# Editing an antibody Fv against SinR

The target was the bacterial HTH-type transcriptional regulator SinR.

Target sequence: MSIMLPEIDFERIGQRVKQARIDKGYTQAELGEVIGCSNNHMSHIETGQTKVSLSLLLKLAYALDMDLNFFLMDTPYVEKDRMIDSEIANKLSQCSPSTLLSVNKIIDVLLEQQEREKDSISY

Starting Fv, numbered sequentially along each chain: VH: EVQLVESGGGLVQPGRSLRLSCTASGFKFKTFSMSWVRQAPGKGLEWVAEIRSKKNNYHTEYAESVKGRFTISRDDSKSIVYLQMNSLRTEDTALYYCTRELEAFDFLSPPGPKWLSVWGKGTTVTVSS VL: DIQMTQSPSSVSASVGDRVTITCRASQSISNYLNWYQQKPGKAPKLLIYAADRLRSGVPSRFSGSGSGTDFTLTISSLQPEDFASYFCQQSYSYPWTFGGGTKVEME

Co-folded model of the target and the binder:
């Protein structure tokens, strides 16, 4: 008995790598220098011509300051809800301690409002 | 195209101040660490100061020869790195280069080697009486 | 501070020659060693990073080797555009330091 694995769309992964590279401000050559691969290899990853390894994806995630799920978001292995959670987590990581206290208070207010909407069937 | 353009150099007397500016273009300035390197006339290269990105809390490092006198800073909204040079001495006379850093990735070791990937043309500071 | 001792301070060579430049660190710096080329009146330009990694677009006649304390830059067949000064630089610990430079000039 063999396990059937879903097909991995390396073109979609490559497009996400390219987007993150451009957003970070690296050329393909510079990113290759940072993670230890050739310019040609970077080009093949971004176009999906090569099956990027897990090891290289992890290097790319660190170098591009991205969650690994960002690169996999358009694959059948990632639910879109996780992307929303990751984005919020990233914003929270940028907050100062005093800002986090304010965010926590805002979340409390929103949770209270959400609870009132559940109970608000009639006035 | 990646460019770094320095300005603010000039002739000043010992004990005076200058502020150098380095305007960056062609890359996402705010995500990179930046350094200043200087070269005295006919001499070798000396690293002066580094400022890291906002993600690294704008951490700074200085060469001992300038510590306490020079201050590196950056304005990410304008893509400019500054070098405020106070209490200038004749030995500060040099061509000052702005540089952008890159760093190798390594899972298993401390942050990997860094290198100065892009250099400006430099701005000349002359300190003489 | 880590001292970088570069030798020779100058070398006279002809086109086609093999040129070897050495750089010695006062303590181990692993592979945290870079090589830069500087032509007269120009800014330095990176050739080799992490001791032996060739920067993209740099000709393959340039190579770097070494680890720890002893490092070598080699130009396998010198070309007219290679007459320049060469500097090593360590990024192992602050303050970062450069070698004194090697001037490669036409014989």
């Amino acid at each position: 008995m063999s396990i059937m694995l879903p097909e991995i769309d390396f073109e979609r992964i490559g497009q996400r790598v390219k987007q993150a590279r451009i957003d970070k401000g690296y050329t393909q050559a510079e990113l290759g220098e940072v993670i230890g691969c050739s310019n040609n290899h970077m080009s093949h990853i971004e176009t999906g011509q090569t099956k990027v390894s897990l090891s290289l994806l992890l290097k790319l995630a660190y170098a591009l300051d991205m969650d690994l799920n960002f690169f996999l978001m358009d694959t059948p292995y990632v639910e879109k809800d996780r992307m929303i959670d990751s984005e919020i987590a990233n914003k929270l990581s940028q907050c100062s301690p005093s800002t986090l206290l304010s965010v926590n208070k805002i979340i409390d207010v929103l949770l209270e409002q959400q609870e009132r909407e559940k109970d608000s069937i009639s006035y | 195209e990646v460019q770094l353009v320095e300005s603010g150099g000039g002739l000043v007397q010992p004990g005076r101040s200058l502020r150098l500016s380095c305007t960056a273009s062609g890359f996402k300035f705010k995500t990179f660490s930046m350094s200043w390197v200087r070269q005295a006339p006919g001499k070798g290269l000396e690293w002066v100061a580094e400022i890291r990105s906002k993600k690294n809390n704008y951490h700074t490092e200085y060469a001992e020869s300038v510590k306490g006198r020079f201050t590196i800073s950056r304005d990410d909204s304008k893509s400019i790195v500054y070098l405020q040079m106070n209490s200038l001495r004749t030995e500060d006379t040099a061509l000052y280069y702005c540089t952008r850093e890159l760093e190798a990735f390594d899972f298993l070791s401390p942050p990997g080697p860094k290198w100065l990937s892009v250099w400006g043309k430099g701005t000349t500071v002359t300190v003489s009486s | 501070d880590i001292q970088m001792t570069q030798s020779p301070s100058s070398v006279s060579a002809s086109v086609g020659d093999r040129v070897t430049i050495t750089c010695r660190a006062s303590q181990s710096i692993s592979n945290y060693l870079n090589w830069y080329q500087q032509k007269p009146g120009k800014a330095p330009k990176l050739l080799i990073y992490a001791a032996d990694r060739l920067r993209s677009g740099v000709p393959s006649r340039f190579s770097g080797s070494g680890s720890g304390t002893d490092f070598t830059l080699t130009i396998s067949s010198l070309q007219p555009e290679d007459f320049a000064s060469y500097f090593c630089q360590q990024s192992y610990s602050y303050p970062w330091t450069f070698g004194g430079g090697t001037k490669v000039e036409m014989e």

Binding was never measured, so every structure and outcome here is a computed prediction.

## The heavy-chain CDR-H3 loop and its surroundings

The first mutant changed heavy-chain Leu102 to Tyr and Leu108 to Asp, both in CDR-H3. The starting Fv could not be placed reliably on SinR, so neither leucine had contacts to assign. The pair was predicted to be deleterious. The mutant had no dependable placement either, which left no structural explanation.

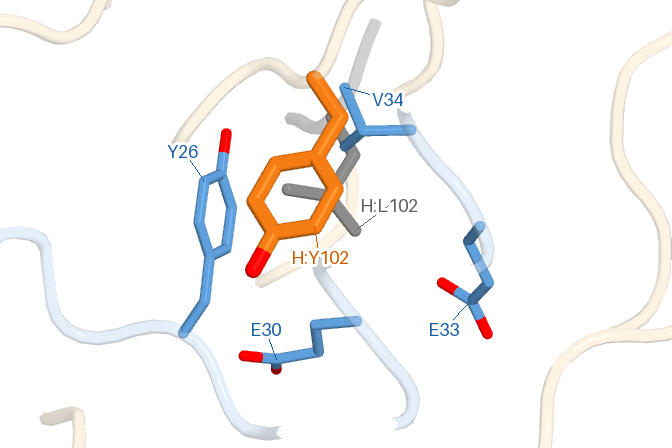
Heavy-chain Leu102 to Tyr with SinR Tyr26, Glu30, Glu33 and Val34, with the old side chain gray, the new one orange and target residues blue. These views use one predicted model apiece and draw its polar contacts as dashes; a bond that most other predictions lack is treated as absent in the text.

Again from the starting Fv, heavy-chain Lys30 to Ser in CDR-H1 was combined with Ala104 to Leu and Phe105 to Val in CDR-H3. The old contacts were likewise unknown. This mutant was far superior by the score and became the current lead.

The Fv now had a defined position. Heavy-chain Val105 formed a backbone-to-backbone hydrogen bond with SinR Val34 and nestled against SinR Val34, Lys59 and Tyr62. Heavy-chain Leu104 grazed SinR Glu33, Val34 and Gly36, while heavy-chain Ser30 made no lasting contact. A compact valine may have let the loop approach closely enough to pair backbones, although no single edit could be credited.

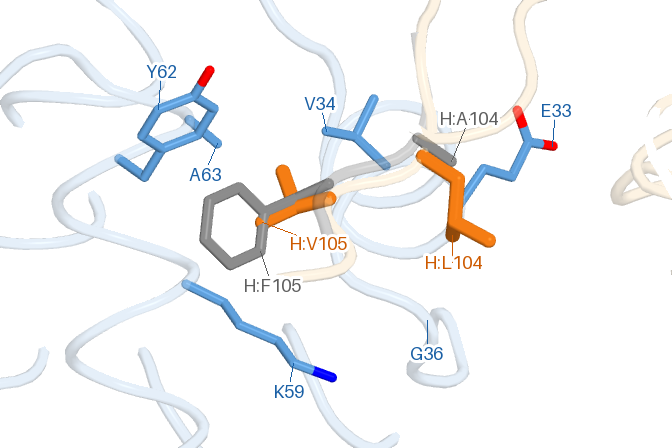
Heavy-chain Phe105 to Val and Ala104 to Leu with SinR Glu33, Val34, Gly36, Lys59, Tyr62 and Ala63.

Next came heavy-chain Arg52 to Gln in CDR-H2 and Leu108 to Asp. Neither old residue consistently touched SinR. The combination was predicted to be beneficial, and both edits were carried forward. The new residues made no steady contact either, so the interface did not explain the gain.

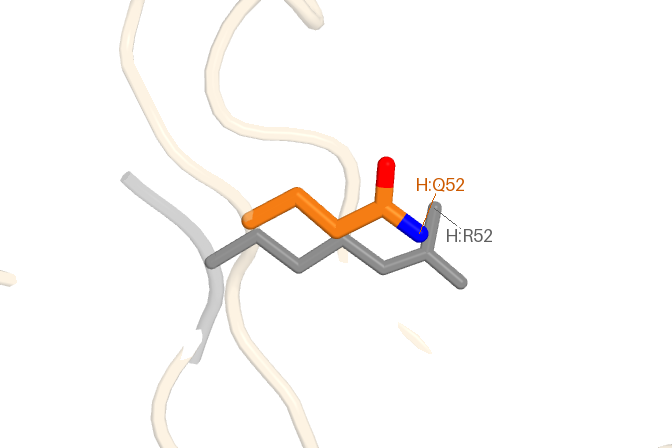
Heavy-chain Arg52 to Gln, with no SinR residue near enough to draw.

Heavy-chain Leu104 to Glu was then paired with Ser117 to Ala, also in CDR-H3. The leucine had brushed SinR Glu33 through Gly36, and the serine had no regular target partner. The mutant was predicted to be strongly harmful. The glutamate kept only a glancing contact with SinR Val34, although heavy-chain Thr31 gained a hydrogen bond to SinR Lys24. A carboxylate was plausibly a poor neighbor for this partly nonpolar, partly acidic stretch.

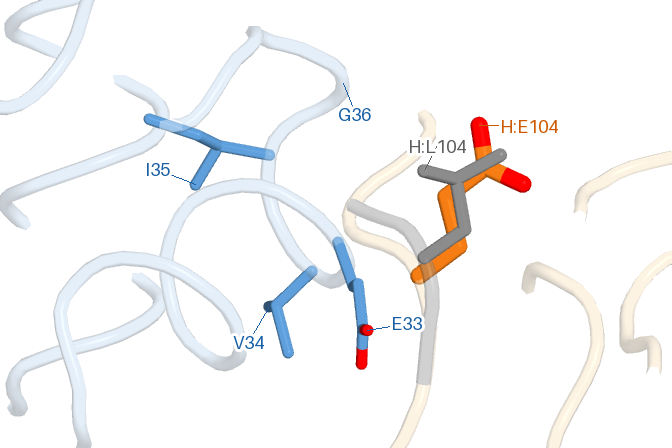
Heavy-chain Leu104 to Glu with SinR Glu33, Val34, Ile35 and Gly36.

## Light-chain CDR-L2 and the heavy-chain loops

Another mutant combined heavy-chain Phe32 to Ile and Val105 to Tyr with light-chain Ser56 to Val. The phenylalanine, in CDR-H1, had rested on SinR Lys24 and Tyr26. The valine had paired backbones with SinR Val34 and packed against Lys59 and Tyr62, while the CDR-L2 serine made a backbone hydrogen bond to SinR Glu33. By the score, the result was far inferior to the current lead.

Both hydrogen bonds survived. The new tyrosine lay against SinR Val34, Tyr62 and Ala63, and light-chain Val56 reached SinR Ala29. However, the isoleucine only skimmed SinR Tyr26, and heavy-chain Lys55 lost its salt bridge to SinR Asp65. Removing one ring and adding another elsewhere may have shifted how the Fv sat.

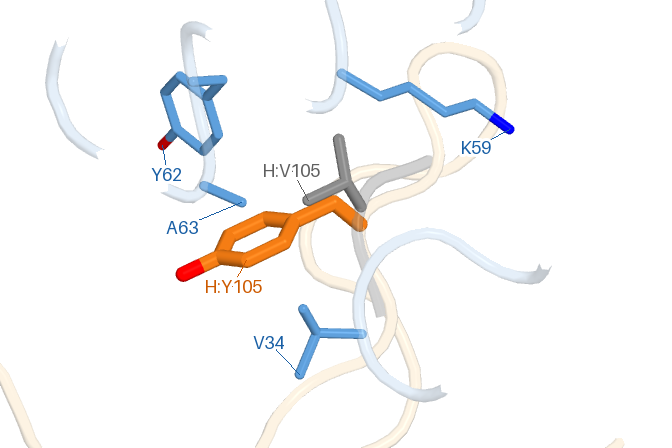
Heavy-chain Val105 to Tyr with SinR Val34, Lys59, Tyr62 and Ala63.

Heavy-chain Glu103 to His was tried with light-chain Ser56 to Ile. The CDR-H3 glutamate had lightly touched SinR Val34, and the serine had its backbone bond to SinR Glu33. These edits were predicted to be deleterious. The histidine grazed SinR Val34 and Tyr62, the isoleucine kept the bond while adding packing on SinR Ala29, and heavy-chain Phe27 settled against SinR Gly25. Nothing in these added contacts accounted for the decline.

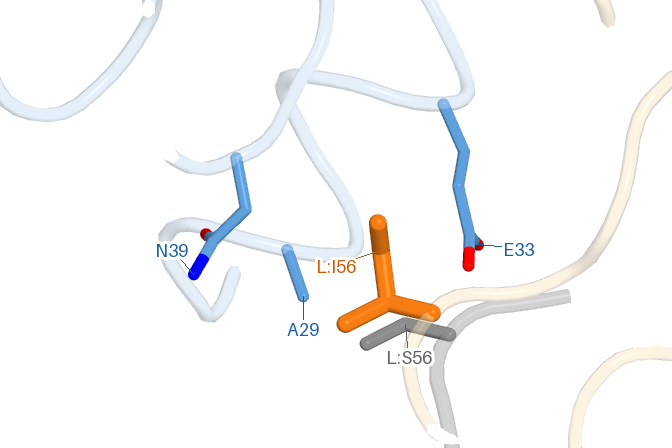
Light-chain Ser56 to Ile with SinR Ala29, Glu33 and Asn39.

Heavy-chain Lys55 to Asp in CDR-H2 came with light-chain Arg53 to Trp in CDR-L2. The lysine had lain against SinR Asp65 in a salt bridge, whereas the arginine had just reached SinR Gly36. The mutant was inferior by the score. The tryptophan packed against SinR Gly36, and SinR Glu33 gained a hydrogen bond from light-chain Tyr49 to its backbone and a salt bridge with light-chain Arg55. The new aspartate, though, sat close to SinR Asp65, and turning attraction into repulsion probably outweighed those gains.

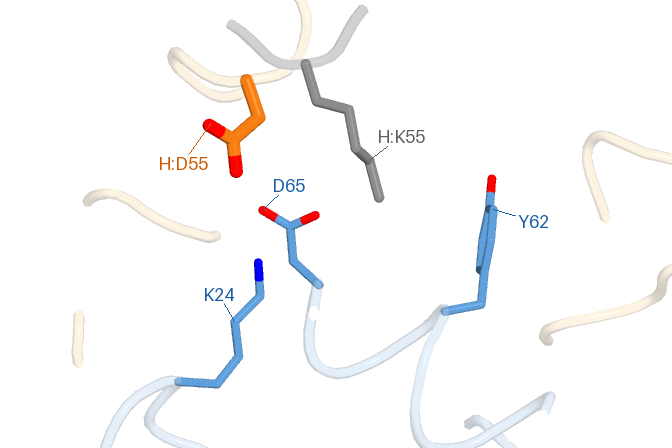
Heavy-chain Lys55 to Asp with SinR Lys24, Tyr62 and Asp65.

## The surfaces facing SinR Lys24, Tyr26 and Tyr62

The next edits were heavy-chain Thr31 to Asp in CDR-H1 and Leu102 to Phe. The threonine had leaned on SinR Lys24, and the leucine on SinR Tyr26 and Val34. Together they were predicted to be harmful. Yet the aspartate formed a salt bridge with SinR Lys24, and the phenylalanine kept the leucine's partners and added SinR Glu30. The contacts gave no clear reason, though covering a carboxylate with a ring that offers no hydrogen bond could carry a cost.

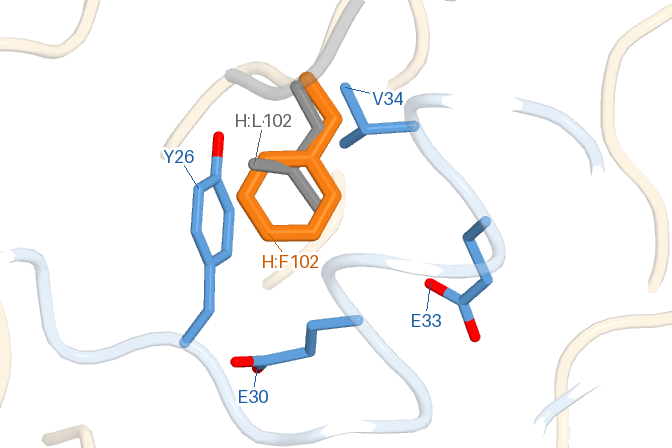
Heavy-chain Leu102 to Phe with SinR Tyr26, Glu30, Glu33 and Val34.

Heavy-chain Lys55 to Phe was combined with Phe107 to Val. The lysine had bridged to SinR Asp65, and the CDR-H3 phenylalanine had spanned SinR Leu58, Lys59 and Tyr62. This mutant was predicted to be severely deleterious. Heavy-chain Phe55 hardly met SinR Asp65, and the valine had no stable target contact. Losing a charge pair and a broad nonpolar contact together was the likely cause.

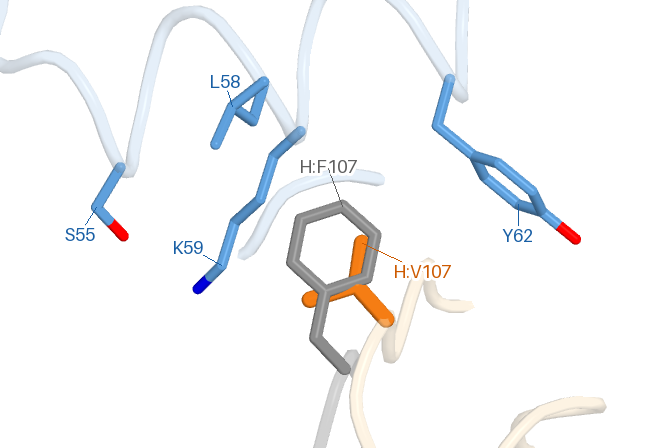
Heavy-chain Phe107 to Val with SinR Ser55, Leu58, Lys59 and Tyr62.

Heavy-chain Lys28 to Tyr accompanied Phe107 to Ala. The CDR-H1 lysine had packed against SinR Lys24 and paired backbones with it, and the phenylalanine had covered SinR Leu58, Lys59 and Tyr62. The score rated this mutant inferior. The tyrosine preserved both interactions, but the alanine made only faint contact with SinR Lys59. That again suggested a small side chain could not replace the ring at heavy-chain position 107.

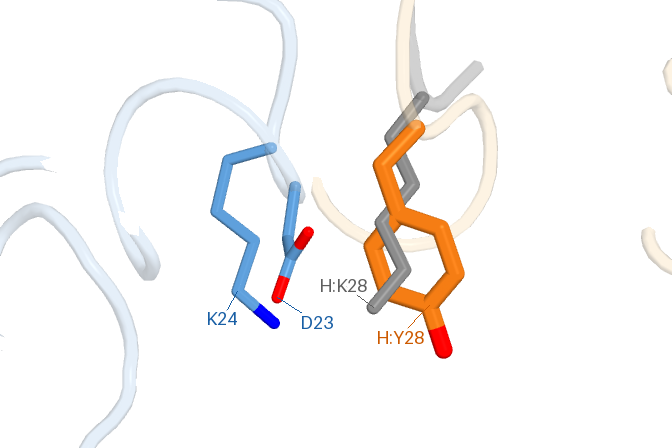
Heavy-chain Lys28 to Tyr with SinR Asp23 and Lys24.

Heavy-chain Phe32 to Met and Leu104 to Thr followed. The ring had rested on SinR Lys24 and Tyr26, and the leucine had skirted SinR Glu33 through Gly36. The pair was predicted to be harmful. Methionine retained both packing partners, while threonine brushed only SinR Glu33 and Val34. A flexible chain may have fitted less well than a flat ring, or the threonine may have covered too little surface.

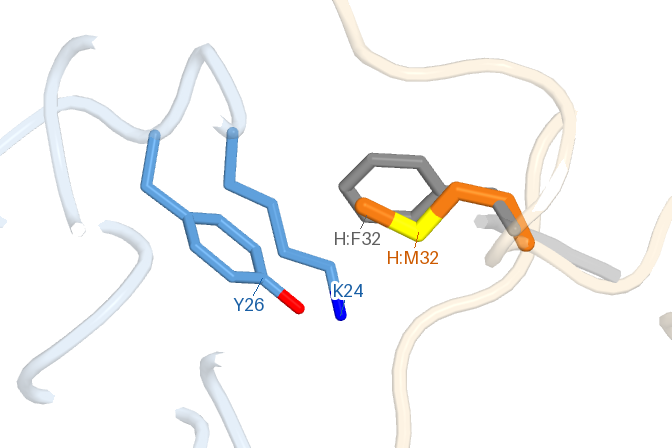
Heavy-chain Phe32 to Met with SinR Lys24 and Tyr26.

A triple mutant changed heavy-chain Thr31 to Arg, Arg100 to Ser and Glu103 to Ala. The threonine had contacted SinR Lys24, the CDR-H3 arginine had formed a salt bridge with SinR Glu30, and the glutamate had grazed SinR Val34. It was far inferior by the score, and the Fv could no longer be placed with confidence. Putting a positive charge near SinR Lys24 while removing a salt bridge was a plausible cause, but there were no reliable new contacts to check.

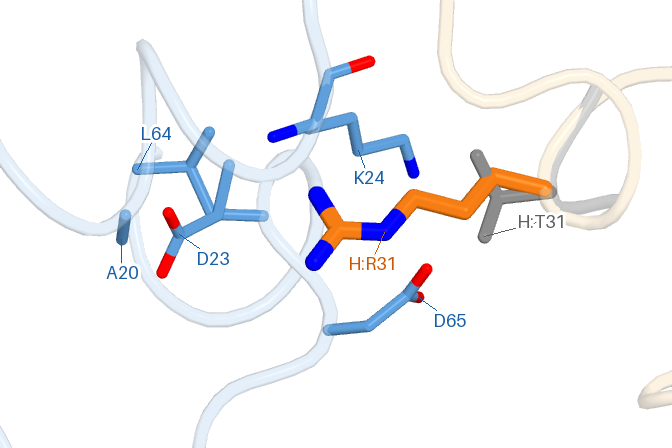
Heavy-chain Thr31 to Arg, laid onto the earlier design's pose, with SinR Ala20, Asp23, Lys24, Leu64 and Asp65.

## CDR-H3 along SinR Glu30 to Val34

Heavy-chain Lys28 to Val was paired with Val105 to Lys. The old residues had backbone bonds to SinR Lys24 and Val34 respectively, and the old valine also packed against SinR Lys59 and Tyr62. The edits were predicted to be deleterious.

Heavy-chain Val28 touched SinR Lys24 and Gly25 but lost its backbone bond. Heavy-chain Lys105 kept its own and lay against SinR Val34, Tyr62 and Ala63, no longer packing on Lys59. Light-chain Tyr49 gained a hydrogen bond to the backbone of SinR Glu33. Either the lost bond or a new positive charge near SinR Lys59 could have been responsible.

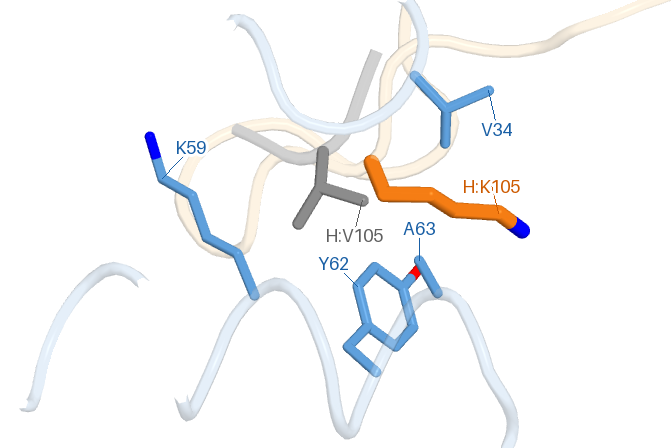
Heavy-chain Val105 to Lys with SinR Val34, Lys59, Tyr62 and Ala63.

Heavy-chain Gly26 to Thr in CDR-H1 came with Trp115 to Arg in CDR-H3. The glycine had just met SinR Gly25, and the tryptophan had covered SinR Glu33 and Val34. This mutant was inferior to the current lead by the score. The threonine made no lasting contact. The arginine packed against SinR Glu33 and hydrogen-bonded to its backbone but gave up Val34, and heavy-chain Leu102 lost its packing on SinR Tyr26. The indole may therefore have supported the neighboring loop as well as touching the target.

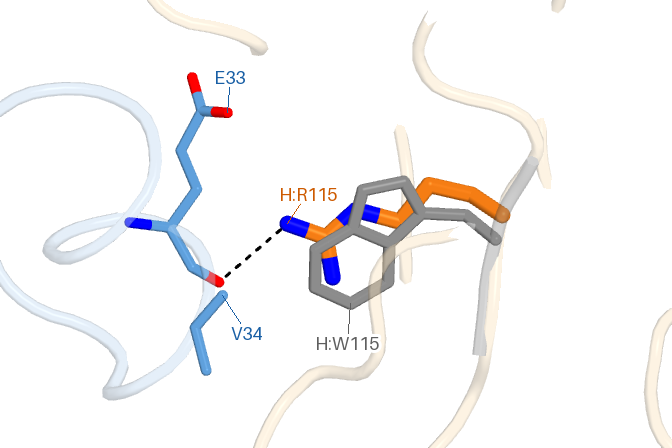
Heavy-chain Trp115 to Arg with SinR Glu33 and Val34.

Heavy-chain Leu102 to Tyr was then combined with Ser117 to Ala. The leucine had sat against SinR Tyr26 and Val34, and the serine had no steady contact. The pair was predicted to be helpful, and this mutant became the current lead.

The tyrosine packed against SinR Tyr26 and Glu30 and hydrogen-bonded to that glutamate. The alanine had no regular partner, while heavy-chain Thr31 gained a hydrogen bond to SinR Lys24. The tyrosine hydroxyl plausibly gave the carboxylate a partner that phenylalanine could not, although the edit was never isolated. Both edits had earlier appeared in inferior mutants, so their value seemed to depend on the surrounding sequence.

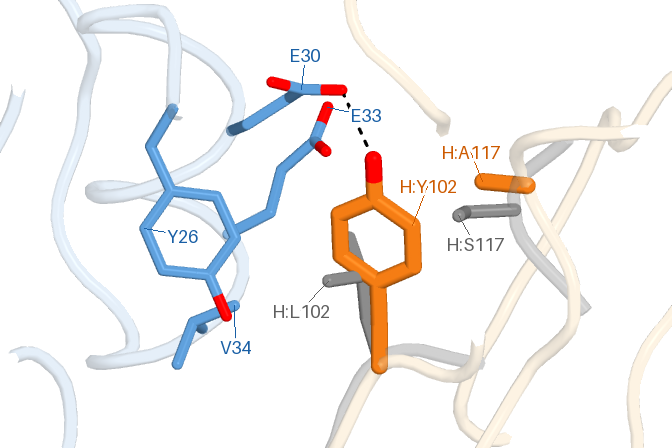
Heavy-chain Leu102 to Tyr and Ser117 to Ala with SinR Tyr26, Glu30, Glu33 and Val34.

On that lead came heavy-chain Thr31 to Asn, Leu104 to Phe and Val105 to Lys. The threonine had hydrogen-bonded to SinR Lys24 and packed against it and Asp65. The leucine had brushed SinR Glu33, Val34 and Gly36, and the backbone-bonded valine had sat among SinR Val34, Lys59, Tyr62 and Ala63. The mutant was predicted to be very harmful, and no trustworthy complex emerged. Two larger, adjacent side chains might have kept CDR-H3 from approaching, but no contacts were available to confirm this.

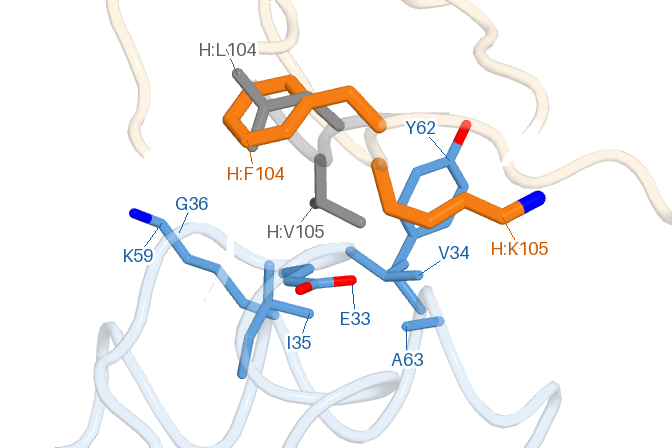
Heavy-chain Val105 to Lys and Leu104 to Phe with SinR Glu33 through Gly36, Lys59, Tyr62 and Ala63.

Heavy-chain Leu104 to Met was tried with Trp115 to Phe. The leucine had lightly touched SinR Glu33, Val34 and Gly36, and the tryptophan had lain across SinR Glu33 and Val34. By the score, this mutant was far inferior. The methionine grazed SinR Glu33 and Val34, and the phenylalanine scarcely reached Glu33. Elsewhere, heavy-chain Tyr102 gained packing on SinR Val34, and light-chain Arg55 formed a salt bridge with SinR Glu30 and leaned on Glu33. These additions apparently could not replace the broad indole surface, though the methionine may also have contributed.

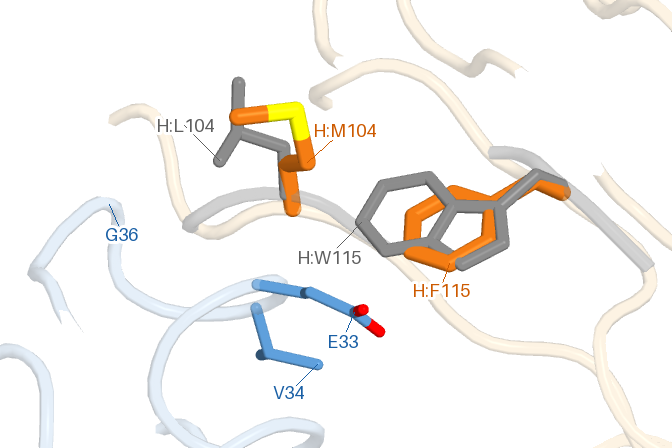
Heavy-chain Leu104 to Met and Trp115 to Phe with SinR Glu33, Val34 and Gly36.

## The interface as a whole

The best design carried heavy-chain Lys30 to Ser, Arg52 to Gln, Leu102 to Tyr, Ala104 to Leu, Phe105 to Val, Leu108 to Asp and Ser117 to Ala, with the light chain unchanged. It was far superior to the start by the score, and its interface was confidently predicted.

Final sequence: VH: EVQLVESGGGLVQPGRSLRLSCTASGFKFSTFSMSWVRQAPGKGLEWVAEIQSKKNNYHTEYAESVKGRFTISRDDSKSIVYLQMNSLRTEDTALYYCTREYELVDFDSPPGPKWLAVWGKGTTVTVSS VL: DIQMTQSPSSVSASVGDRVTITCRASQSISNYLNWYQQKPGKAPKLLIYAADRLRSGVPSRFSGSGSGTDFTLTISSLQPEDFASYFCQQSYSYPWTFGGGTKVEME

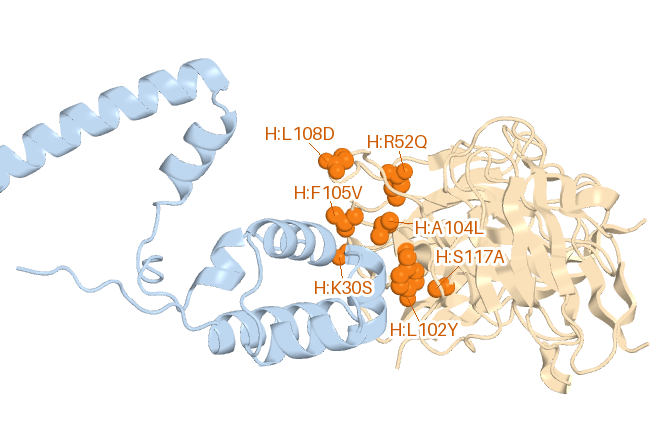
The whole final complex, with SinR pale blue, the Fv pale orange and side chains that differ from the start as orange spheres.

Because every mutant carried several edits, the preferences at individual positions remained inferences. The predictions favored a heavy-chain CDR-H3 with a compact, nonpolar Val105 pairing backbones with SinR Val34, and a leucine beside it at 104. Around these they favored aromatic heavy-chain residues: Phe107 on SinR Leu58, Lys59 and Tyr62, Trp115 on SinR Glu33 and Val34, Phe32 on SinR Lys24 and Tyr26, and a hydrogen-bonding Tyr102 at SinR Glu30.

They also favored positive charges at heavy-chain Lys55 and Arg100, opposite SinR Asp65 and Glu30. Hydrogen bonds from the heavy-chain Lys28 backbone and the small, polar Thr31 held SinR Lys24, while light-chain Tyr49 and the Ser56 backbone met SinR Glu33.

The predictions argued against bulky or charged residues at heavy-chain 105, shrinking or removing the aromatic rings, and placing like charges near SinR Lys24, Glu33 or Asp65. Extra contacts at the rim did not make up for losing those central interactions.